Interviewer: An aromatic ring, a phenylalanine on a strand, sits among valines and acidic residues at this site on a putative mitochondrial glycine cleavage system H protein. A 71-residue minibinder faces it.

The target: MLARSALRSGFLPSLTSSVKTGFCLKAAAPTLSMKWSAVKYYSTKHFTKEHEWVKVDGDVGTVGITSYAANALGEVVFVELPEPETTVSVGDGIGAVESVKSASDVYSPVSGTVTSINESLGDSPDKVSSSPEEEGWICKIKLSSPDELKSLLNDESYAQFCKEEDASH

The starting binder: PLENLARVTLRWLRKMPEEKIERFARVTLDAVRRLGIDADDFIRAFERMDEGVPEEKKRRFLRKFRRFLNQ

Folding the sequences together gives this model.
């Protein structure tokens, strides 16, 4: 019996594949331009089970609907925006998104005051379909209760929630 | 989709402030075009439907809509 060879395999690719750890990085790389403050600032994006996202920068959260929700709606034709200066609480209706097939109310993921709205959606509501998590943002809210972010989903738990929602069918 | 778009448009128009009607008409035309709907068919469906919108308001909307269509 030949016994030669079996022995040389001591080289685990040590993990070079090692994620370089840095791979959480992606979040880190963009974050390099961010400033830490006393405010609790995480991966910057939080999600609701109603498929809203909020991205926090300082004491202001930008709010929109997720790609998951946008895909489910189909092509958006109208968007109802909140009024600036409106005070809202978590779960309050702040707008609506309508396609020819269905409509979805947008609920605030946080409590605070609406400080600005994406007025371009009045002219180009299709941005909610084409760029739901970037150009298709709905409004910005000055947070009155930042601790509310702790009960929202992060990227991983939101992805898991969506997976479970698909499977429950 | 033609009748659904016309119905949705009327429901939104019903609660829409006067100063927003012109912008709304342009956005509606953009949607009609993106969906490949014939604009004249949309106008006919829109005119036939009521959805609780006063005829004067429907006429103001269509005047703006036709203006954008004909530019």
């Amino acid at each position: 019996m030949l016994a030669r060879s079996a022995l040389r395999s001591g080289f685990l690719p040590s993990l070079t594949s090692s994620v370089k750890t840095g791979f959480c990085l992606k979040a880190a790389a963009p974050t390099l331009s961010m400033k830490w403050s006393a405010v609790k600032y995480y991966s910057t994006k939080h999600f609701t089970k109603e498929h809203e996202w909020v991205k926090v920068d300082g004491d202001v959260g930008t709010v929109g609907i997720t790609s998951y929700a946008a895909n489910a709606l189909g092509e958006v034709v109208f968007v109802e925006l909140p009024e600036p200066e409106t005070t809202v609480s978590v779960g309050d209706g702040i707008g609506a998104v309508e396609s020819v097939k269905s409509a979805s109310d947008v609920y605030s993921p946080v409590s605070g005051t609406v400080t600005s709205i994406n007025e371009s959606l009045g002219d180009s509501p299709d941005k909610v379909s084409s760029s739901p998590e970037e150009e298709g943002w709905i409004c910005k809210i000055k947070l009155s209760s930042p601790d509310e972010l702790k009960s929202l989903l992060n990227d991983e738990s939101y992805a898991q929630f969506c997976k479970e929602e698909d499977a429950s069918h | 989709p033609l009748e659904n778009l016309a119905r949705v448009t009327l429901r939104w128009l019903r609660k829409m402030p006067e100063e927003k009607i012109e912008r709304f008409a342009r956005v509606t035309l953009d949607a009609v075009r993106r969906l490949g709907i014939d604009a004249d068919d949309f106008i006919r469906a829109f005119e036939r439907m009521d959805e609780g919108v006063p005829e004067e308001k429907k006429r103001r909307f269509l005047r703006k809509f036709r203006r954008f269509l004909n530019q």

How do they meet?

Designer: That ring is the target's Phe78, and binder helices 1 and 2 both lie against it. Every residue numbered 75 or higher belongs to the target, and lower numbers to the binder. None of these binders has been made or assayed, so structures and outcomes alike are predictions.

Interviewer: Start with Asn4His/Arg23Tyr. Asn4, on helix 1, grazes Val100. Arg23, on helix 2, hydrogen-bonds to the Glu119 backbone, rests on Gly122 and forms a salt bridge with Asp123.

Designer: It ranks far worse than the start, which remains the incumbent, our best so far. No reliable pose emerges. Tyrosine cannot replace arginine's charge, a plausible cost, though the histidine may contribute.

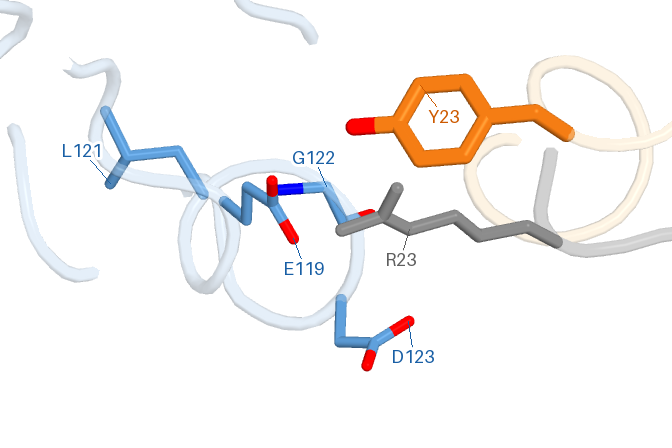
Arg23Tyr near Glu119, Gly122 and Asp123, with the old side chain gray, the new one orange and target residues blue. In every panel, a dashed line is a polar contact in that particular model; the description keeps to bonds found in a majority of the models.

Interviewer: What about Leu5Ile/Trp12Tyr, both on helix 1? Leu5 touches Val77 and Val100. Trp12 spreads over Phe78, Val79, Glu80 and Glu98, and hydrogen-bonds to Glu98.

Designer: The pair ranks far worse, with no dependable placement. Tyrosine's smaller ring may cover less of the strand, and isoleucine branches closer to the backbone than leucine. Either could be responsible.

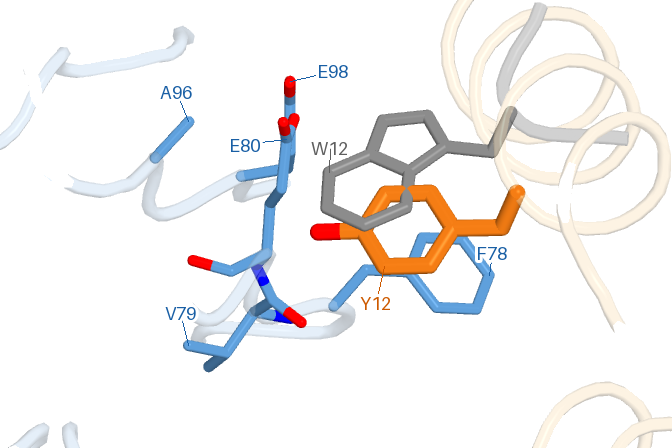
Trp12Tyr beside Phe78, Val79, Glu80 and Glu98.

Interviewer: Ala31Glu? That helix 2 alanine sits against Val77.

Designer: Alone, it ranks far worse, and the docking becomes uncertain. Glutamate probably crowds a tight nonpolar contact while bringing negative charge close to Glu75.

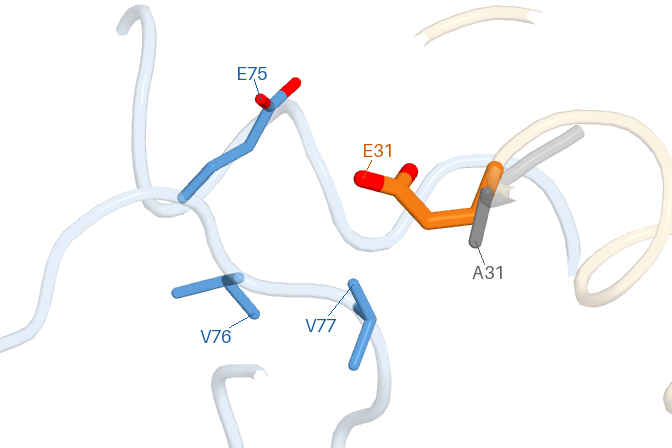
Ala31Glu, laid onto the earlier design's pose, near Glu75, Val76 and Val77.

Interviewer: The next step is Asn4Phe, at the position that brushes Val100.

Designer: That ranks worse, without a trustworthy pose. A hydrophobic group might seem suited to a valine neighbor, but this ring may be too bulky.

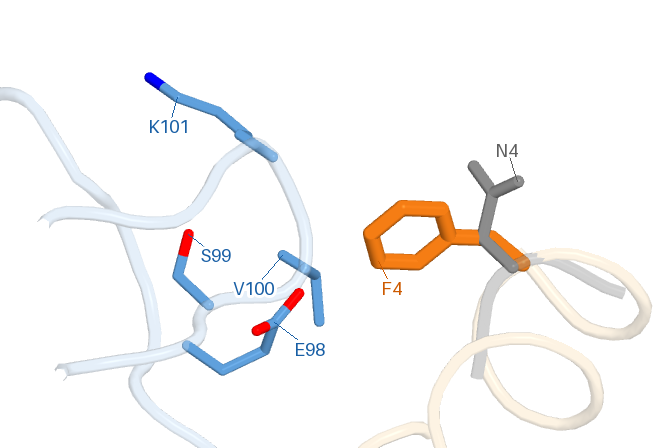
Asn4Phe near Glu98, Ser99, Val100 and Lys101.

Interviewer: And Pro1Met/Val8Ile? Pro1, at the tip of the chain, has no lasting target contact. Val8, on helix 1, meets Phe78 and Glu98.

Designer: This ranks better and becomes the incumbent. Met1 reaches Val100, while Ile8 keeps valine's partners. Both could add nonpolar coverage, and this step cannot apportion the credit.

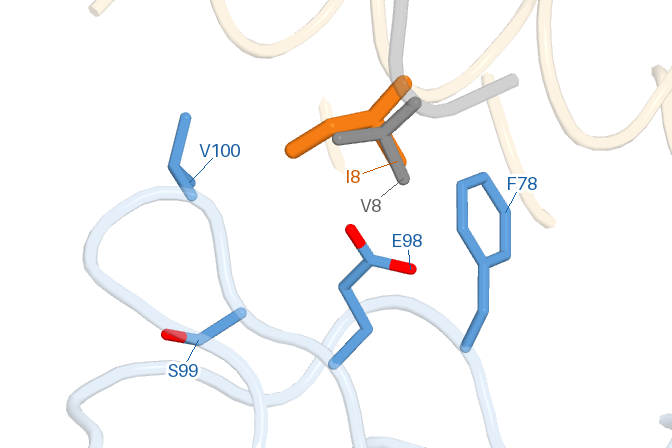
Val8Ile beside Phe78, Glu98 and Val100.

Interviewer: Now Leu5Ile/Arg34Lys. Leu5 lies against Val77 and Val100. Arg34, on helix 2, forms salt bridges with Glu75 and Asp126, leans on Asp126 and hydrogen-bonds to the Val76 backbone.

Designer: Far worse is how it ranks, and the binder finds no clear position. Lysine keeps the charge but lacks the broad guanidinium group that can span separate acids. However, Leu5Ile also appeared in an earlier losing pair, so lysine cannot be singled out.

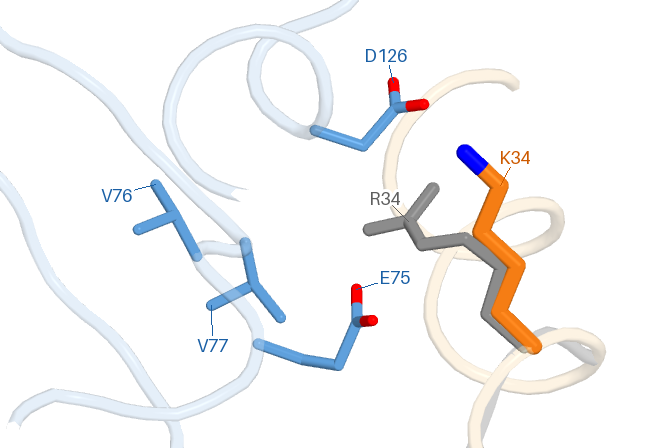
Arg34Lys, laid onto the earlier design's pose, near Glu75, Val76 and Asp126.

Interviewer: How does Ile8Gln fare, where isoleucine contacts Phe78 and Glu98?

Designer: It ranks far worse and yields no convincing complex. A polar amide is likely a poor partner for Phe78, since burying it costs hydrogen bonds to water.

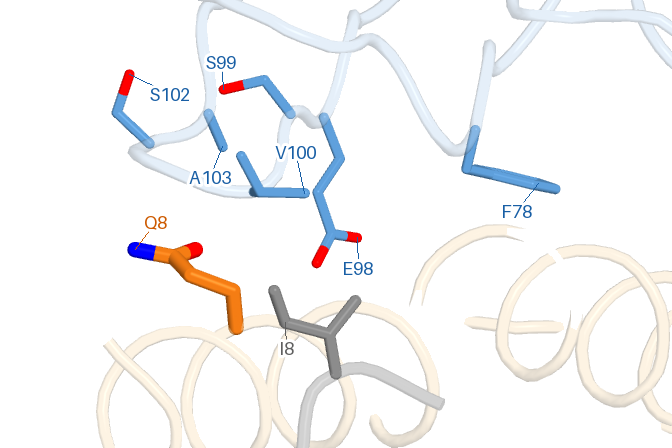
Ile8Gln near Phe78, Glu98, Ser99 and Val100.

Interviewer: Take Trp12Gln/Val27Asn. Trp12 covers Phe78 through Glu80 and hydrogen-bonds to Glu98. Val27, on helix 2, nestles against Phe78, Asp123 and Pro125.

Designer: Together they rank far worse, leaving the pose unresolved. Both put amides where hydrophobic groups flanked Phe78, which probably undermines the packing, though their separate costs are unknown.

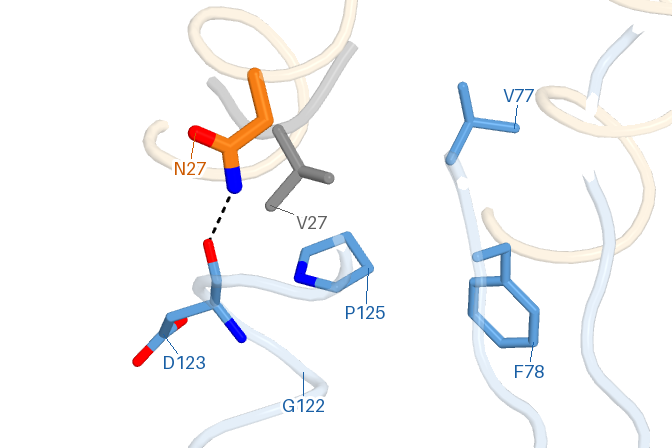
Val27Asn among Phe78, Gly122, Asp123 and Pro125.

Interviewer: Then Leu5Met/Asp30Gly. Leu5 touches Val77 and Val100, while Asp30, on helix 2, makes no persistent target contact.

Designer: The variant ranks far better and takes over as incumbent. Met5 keeps both valines and adds Phe78, while Gly30 stays out of contact. Trp12 now also rests against Glu98, and Arg34 loses its hydrogen bond to Val76. Flexible methionine may fit the patch more closely, and removing aspartate may ease repulsion from an acidic surface. Neither edit is isolated.

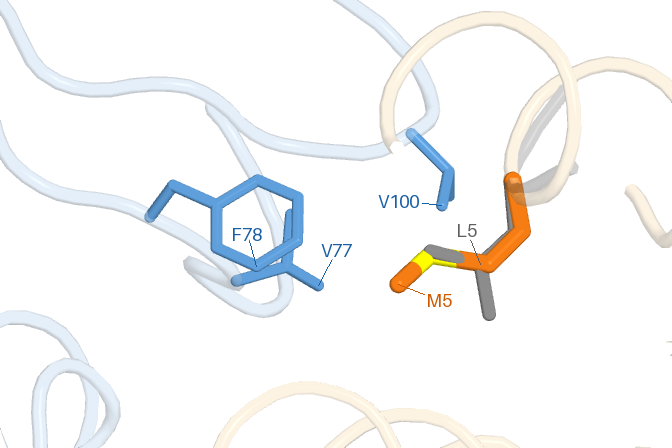
Leu5Met beside Val77, Phe78 and Val100.

Interviewer: What happens with Asn4Thr, given asparagine's glancing contact with Val100?

Designer: It ranks better, so threonine is carried forward. Thr4 settles against Val100, and Met5 gives up that contact. Threonine's methyl group seems to offer some nonpolar surface without phenylalanine's bulk.

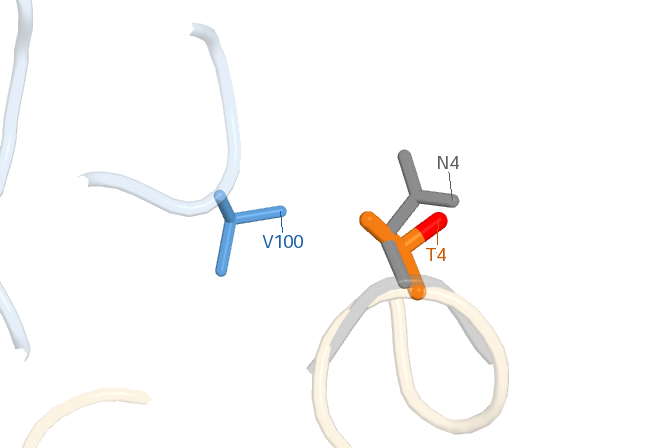
Asn4Thr next to Val100.

Interviewer: Consider Trp12Thr/Arg34His. Trp12 spans Phe78 through Glu80 and hydrogen-bonds to Glu98, while Arg34 pairs with Glu75 and Asp126.

Designer: That combination ranks far worse, with no credible docking. Threonine has little of tryptophan's surface, and histidine is shorter than arginine and mostly uncharged. Either loss could matter.

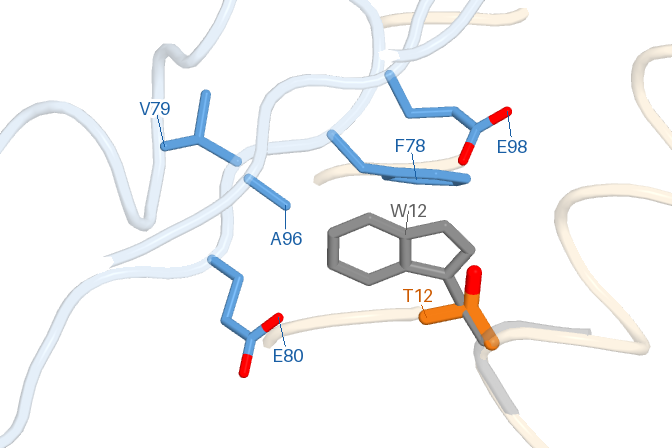
Trp12Thr, laid onto the earlier design's pose, near Phe78, Val79, Glu80 and Glu98.

Interviewer: Ile8Val restores the starting residue where isoleucine meets Phe78 and Glu98. What follows?

Designer: It ranks far worse. Val8 has the same partners, and Met5 even regains Val100, so the contacts alone don't explain it. Isoleucine's extra carbon may fill space beside Phe78. This isolates position 8: in the incumbent, isoleucine clearly outranks valine.

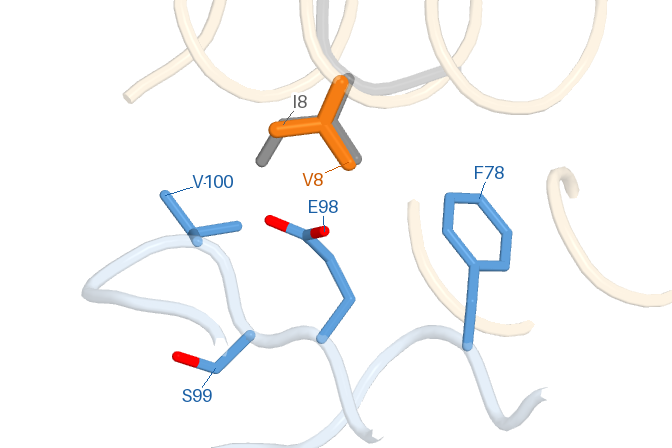
Ile8Val beside Phe78, Glu98 and Val100.

Interviewer: On helix 2, what about Phe24Leu/Val27Leu? Phe24 touches Phe78, and Val27 touches Phe78, Asp123 and Pro125.

Designer: The double leucine ranks far worse. Both keep their partners and Leu27 adds Gly122, but elsewhere Arg23 loses its contact with Gly122, Thr28 with Phe78, and Leu35 with Val100. Perhaps the longer residue at 27 nudges the helix, or the aromatic ring at 24 is missed.

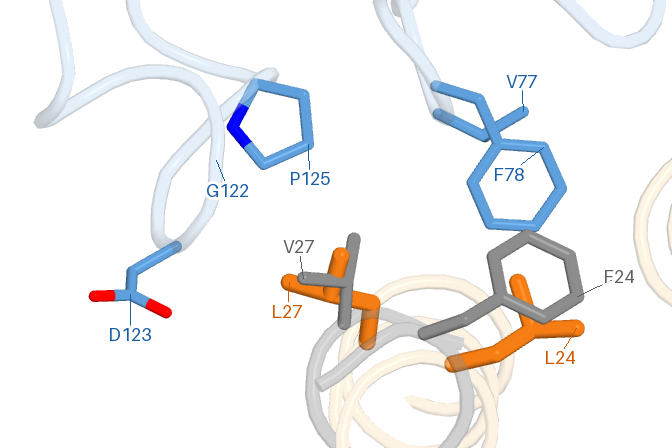
Val27Leu and Phe24Leu near Val77, Phe78, Gly122, Asp123 and Pro125.

Interviewer: And Thr4Asn/Phe24Met? Thr4 rests on Val100, and Phe24 on Phe78.

Designer: This one ranks worse. Asn4 only skims Val100, which Met5 picks up again. Met24 still reaches Phe78, but Thr28 no longer does. Undoing the helpful threonine could account for the drop, so methionine's own effect is unclear.

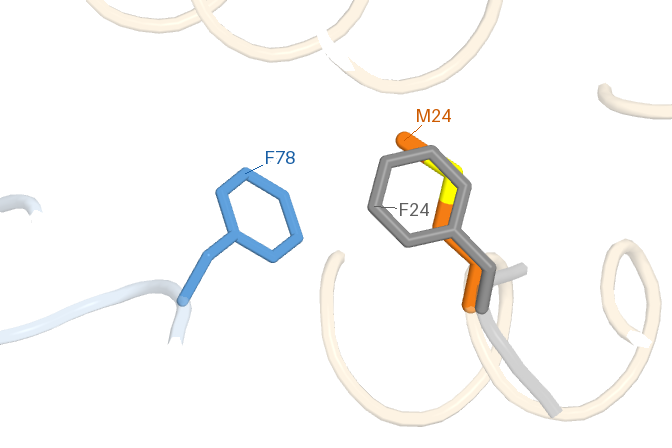
Phe24Met next to Phe78.

Interviewer: Next is Arg11Phe/Ala31Pro. Arg11, on helix 1, makes a salt bridge with Glu98, and Ala31 sits against Val77.

Designer: It ranks far worse, and no pose holds up. Phenylalanine cannot pair with an acid, while proline lacks the backbone NH that a helix relies on. Both are plausible causes.

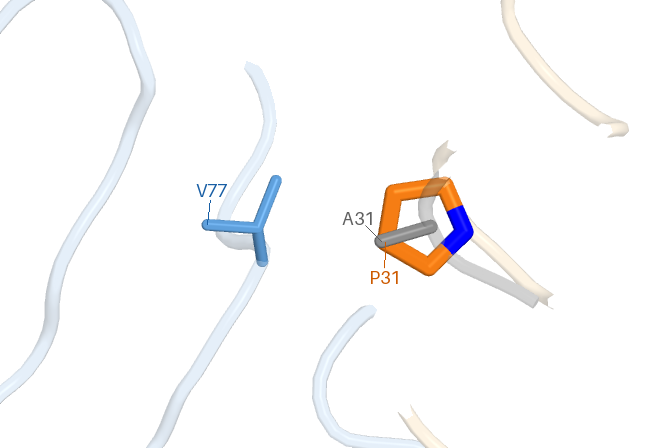
Ala31Pro, laid onto the earlier design's pose, beside Val77.

Interviewer: What of Met5Leu/Ile8Val? Met5 contacts Val77 and Phe78, and Ile8 contacts Phe78 and Glu98.

Designer: These reversions rank far worse. Leu5 trades Phe78 for Val100, and Val8 keeps the same neighbors. Thr28 loses Phe78, and Arg34 gains packing against Glu75 as Leu35 loses it. Looser coverage of Phe78 is a reasonable guess, but Ile8Val alone already ranks far worse, so this says little about methionine.

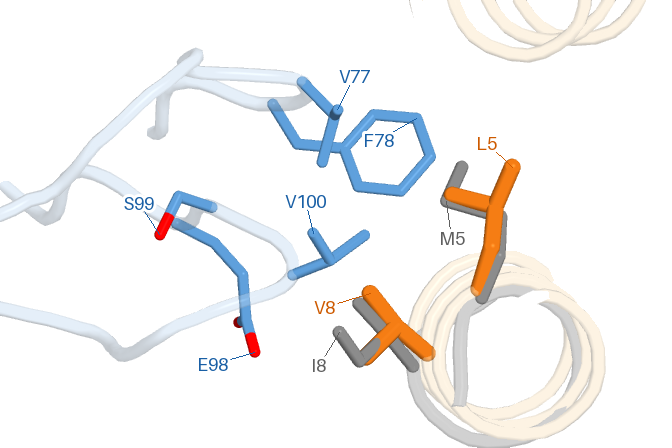
Ile8Val and Met5Leu near Val77, Phe78, Glu98 and Val100.

Interviewer: And Arg26Tyr/Arg34Ala, both on helix 2? In the incumbent, Arg26 forms a salt bridge with Asp123, and Arg34 with Glu75 and Asp126.

Designer: The design ranks far worse, with its placement in doubt. Neither replacement can form a salt bridge, so the likely cost is lost charge pairing, from one edit or both.

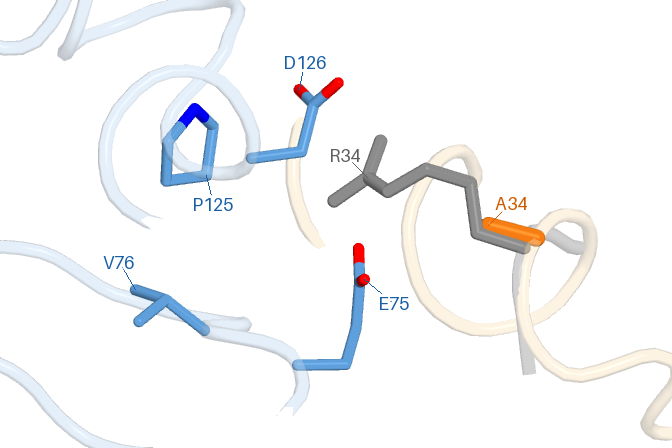
Arg34Ala, laid onto the earlier design's pose, near Glu75, Val76, Pro125 and Asp126.

Interviewer: Which design comes out best overall?

Designer: The one carrying Pro1Met/Asn4Thr/Leu5Met/Val8Ile/Asp30Gly. It ranks far better than the start, and its interface is predicted with confidence.

Its sequence: MLETMARITLRWLRKMPEEKIERFARVTLGAVRRLGIDADDFIRAFERMDEGVPEEKKRRFLRKFRRFLNQ

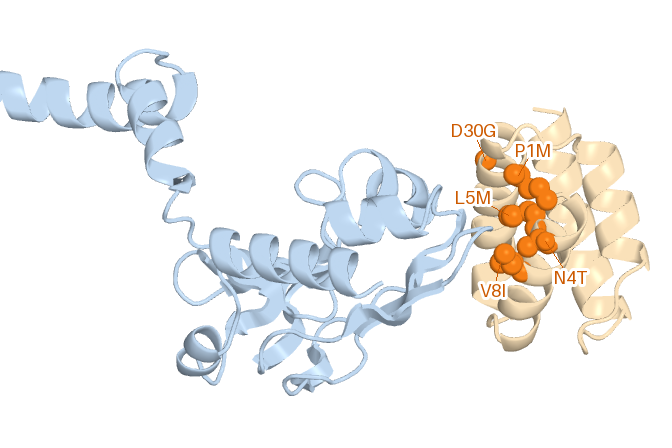
The final complex, with the target pale blue, the binder pale orange and side chains that differ from the start as orange spheres.

Interviewer: So what does this target want from a binder?

Designer: The predictions favor a closely fitted, largely nonpolar cover over Phe78, supplied by Met5, Ile8, Trp12, Phe24, Val27 and Thr28. Nearby, they favor small Ala31 against Val77 and compact Thr4 against Val100, which Met1 and Leu35 also reach. Around that core, arginines meet the target's acids: Arg11 with Glu98, Arg23 and Arg26 with Asp123, and Arg34 with Glu75 and Asp126.

The firmest lessons come from single edits: isoleucine rather than valine or glutamine at 8, threonine rather than asparagine or phenylalanine at 4, and alanine rather than glutamate at 31. Support for Trp12, Phe24, Val27, the methionines, Gly30 and the arginines rests on paired edits and modelled contacts. With that caveat, the predictions favor keeping tryptophan's broad ring and the arginines' reach, and avoiding amides against Phe78, excess bulk at tight contacts and proline within helix 2.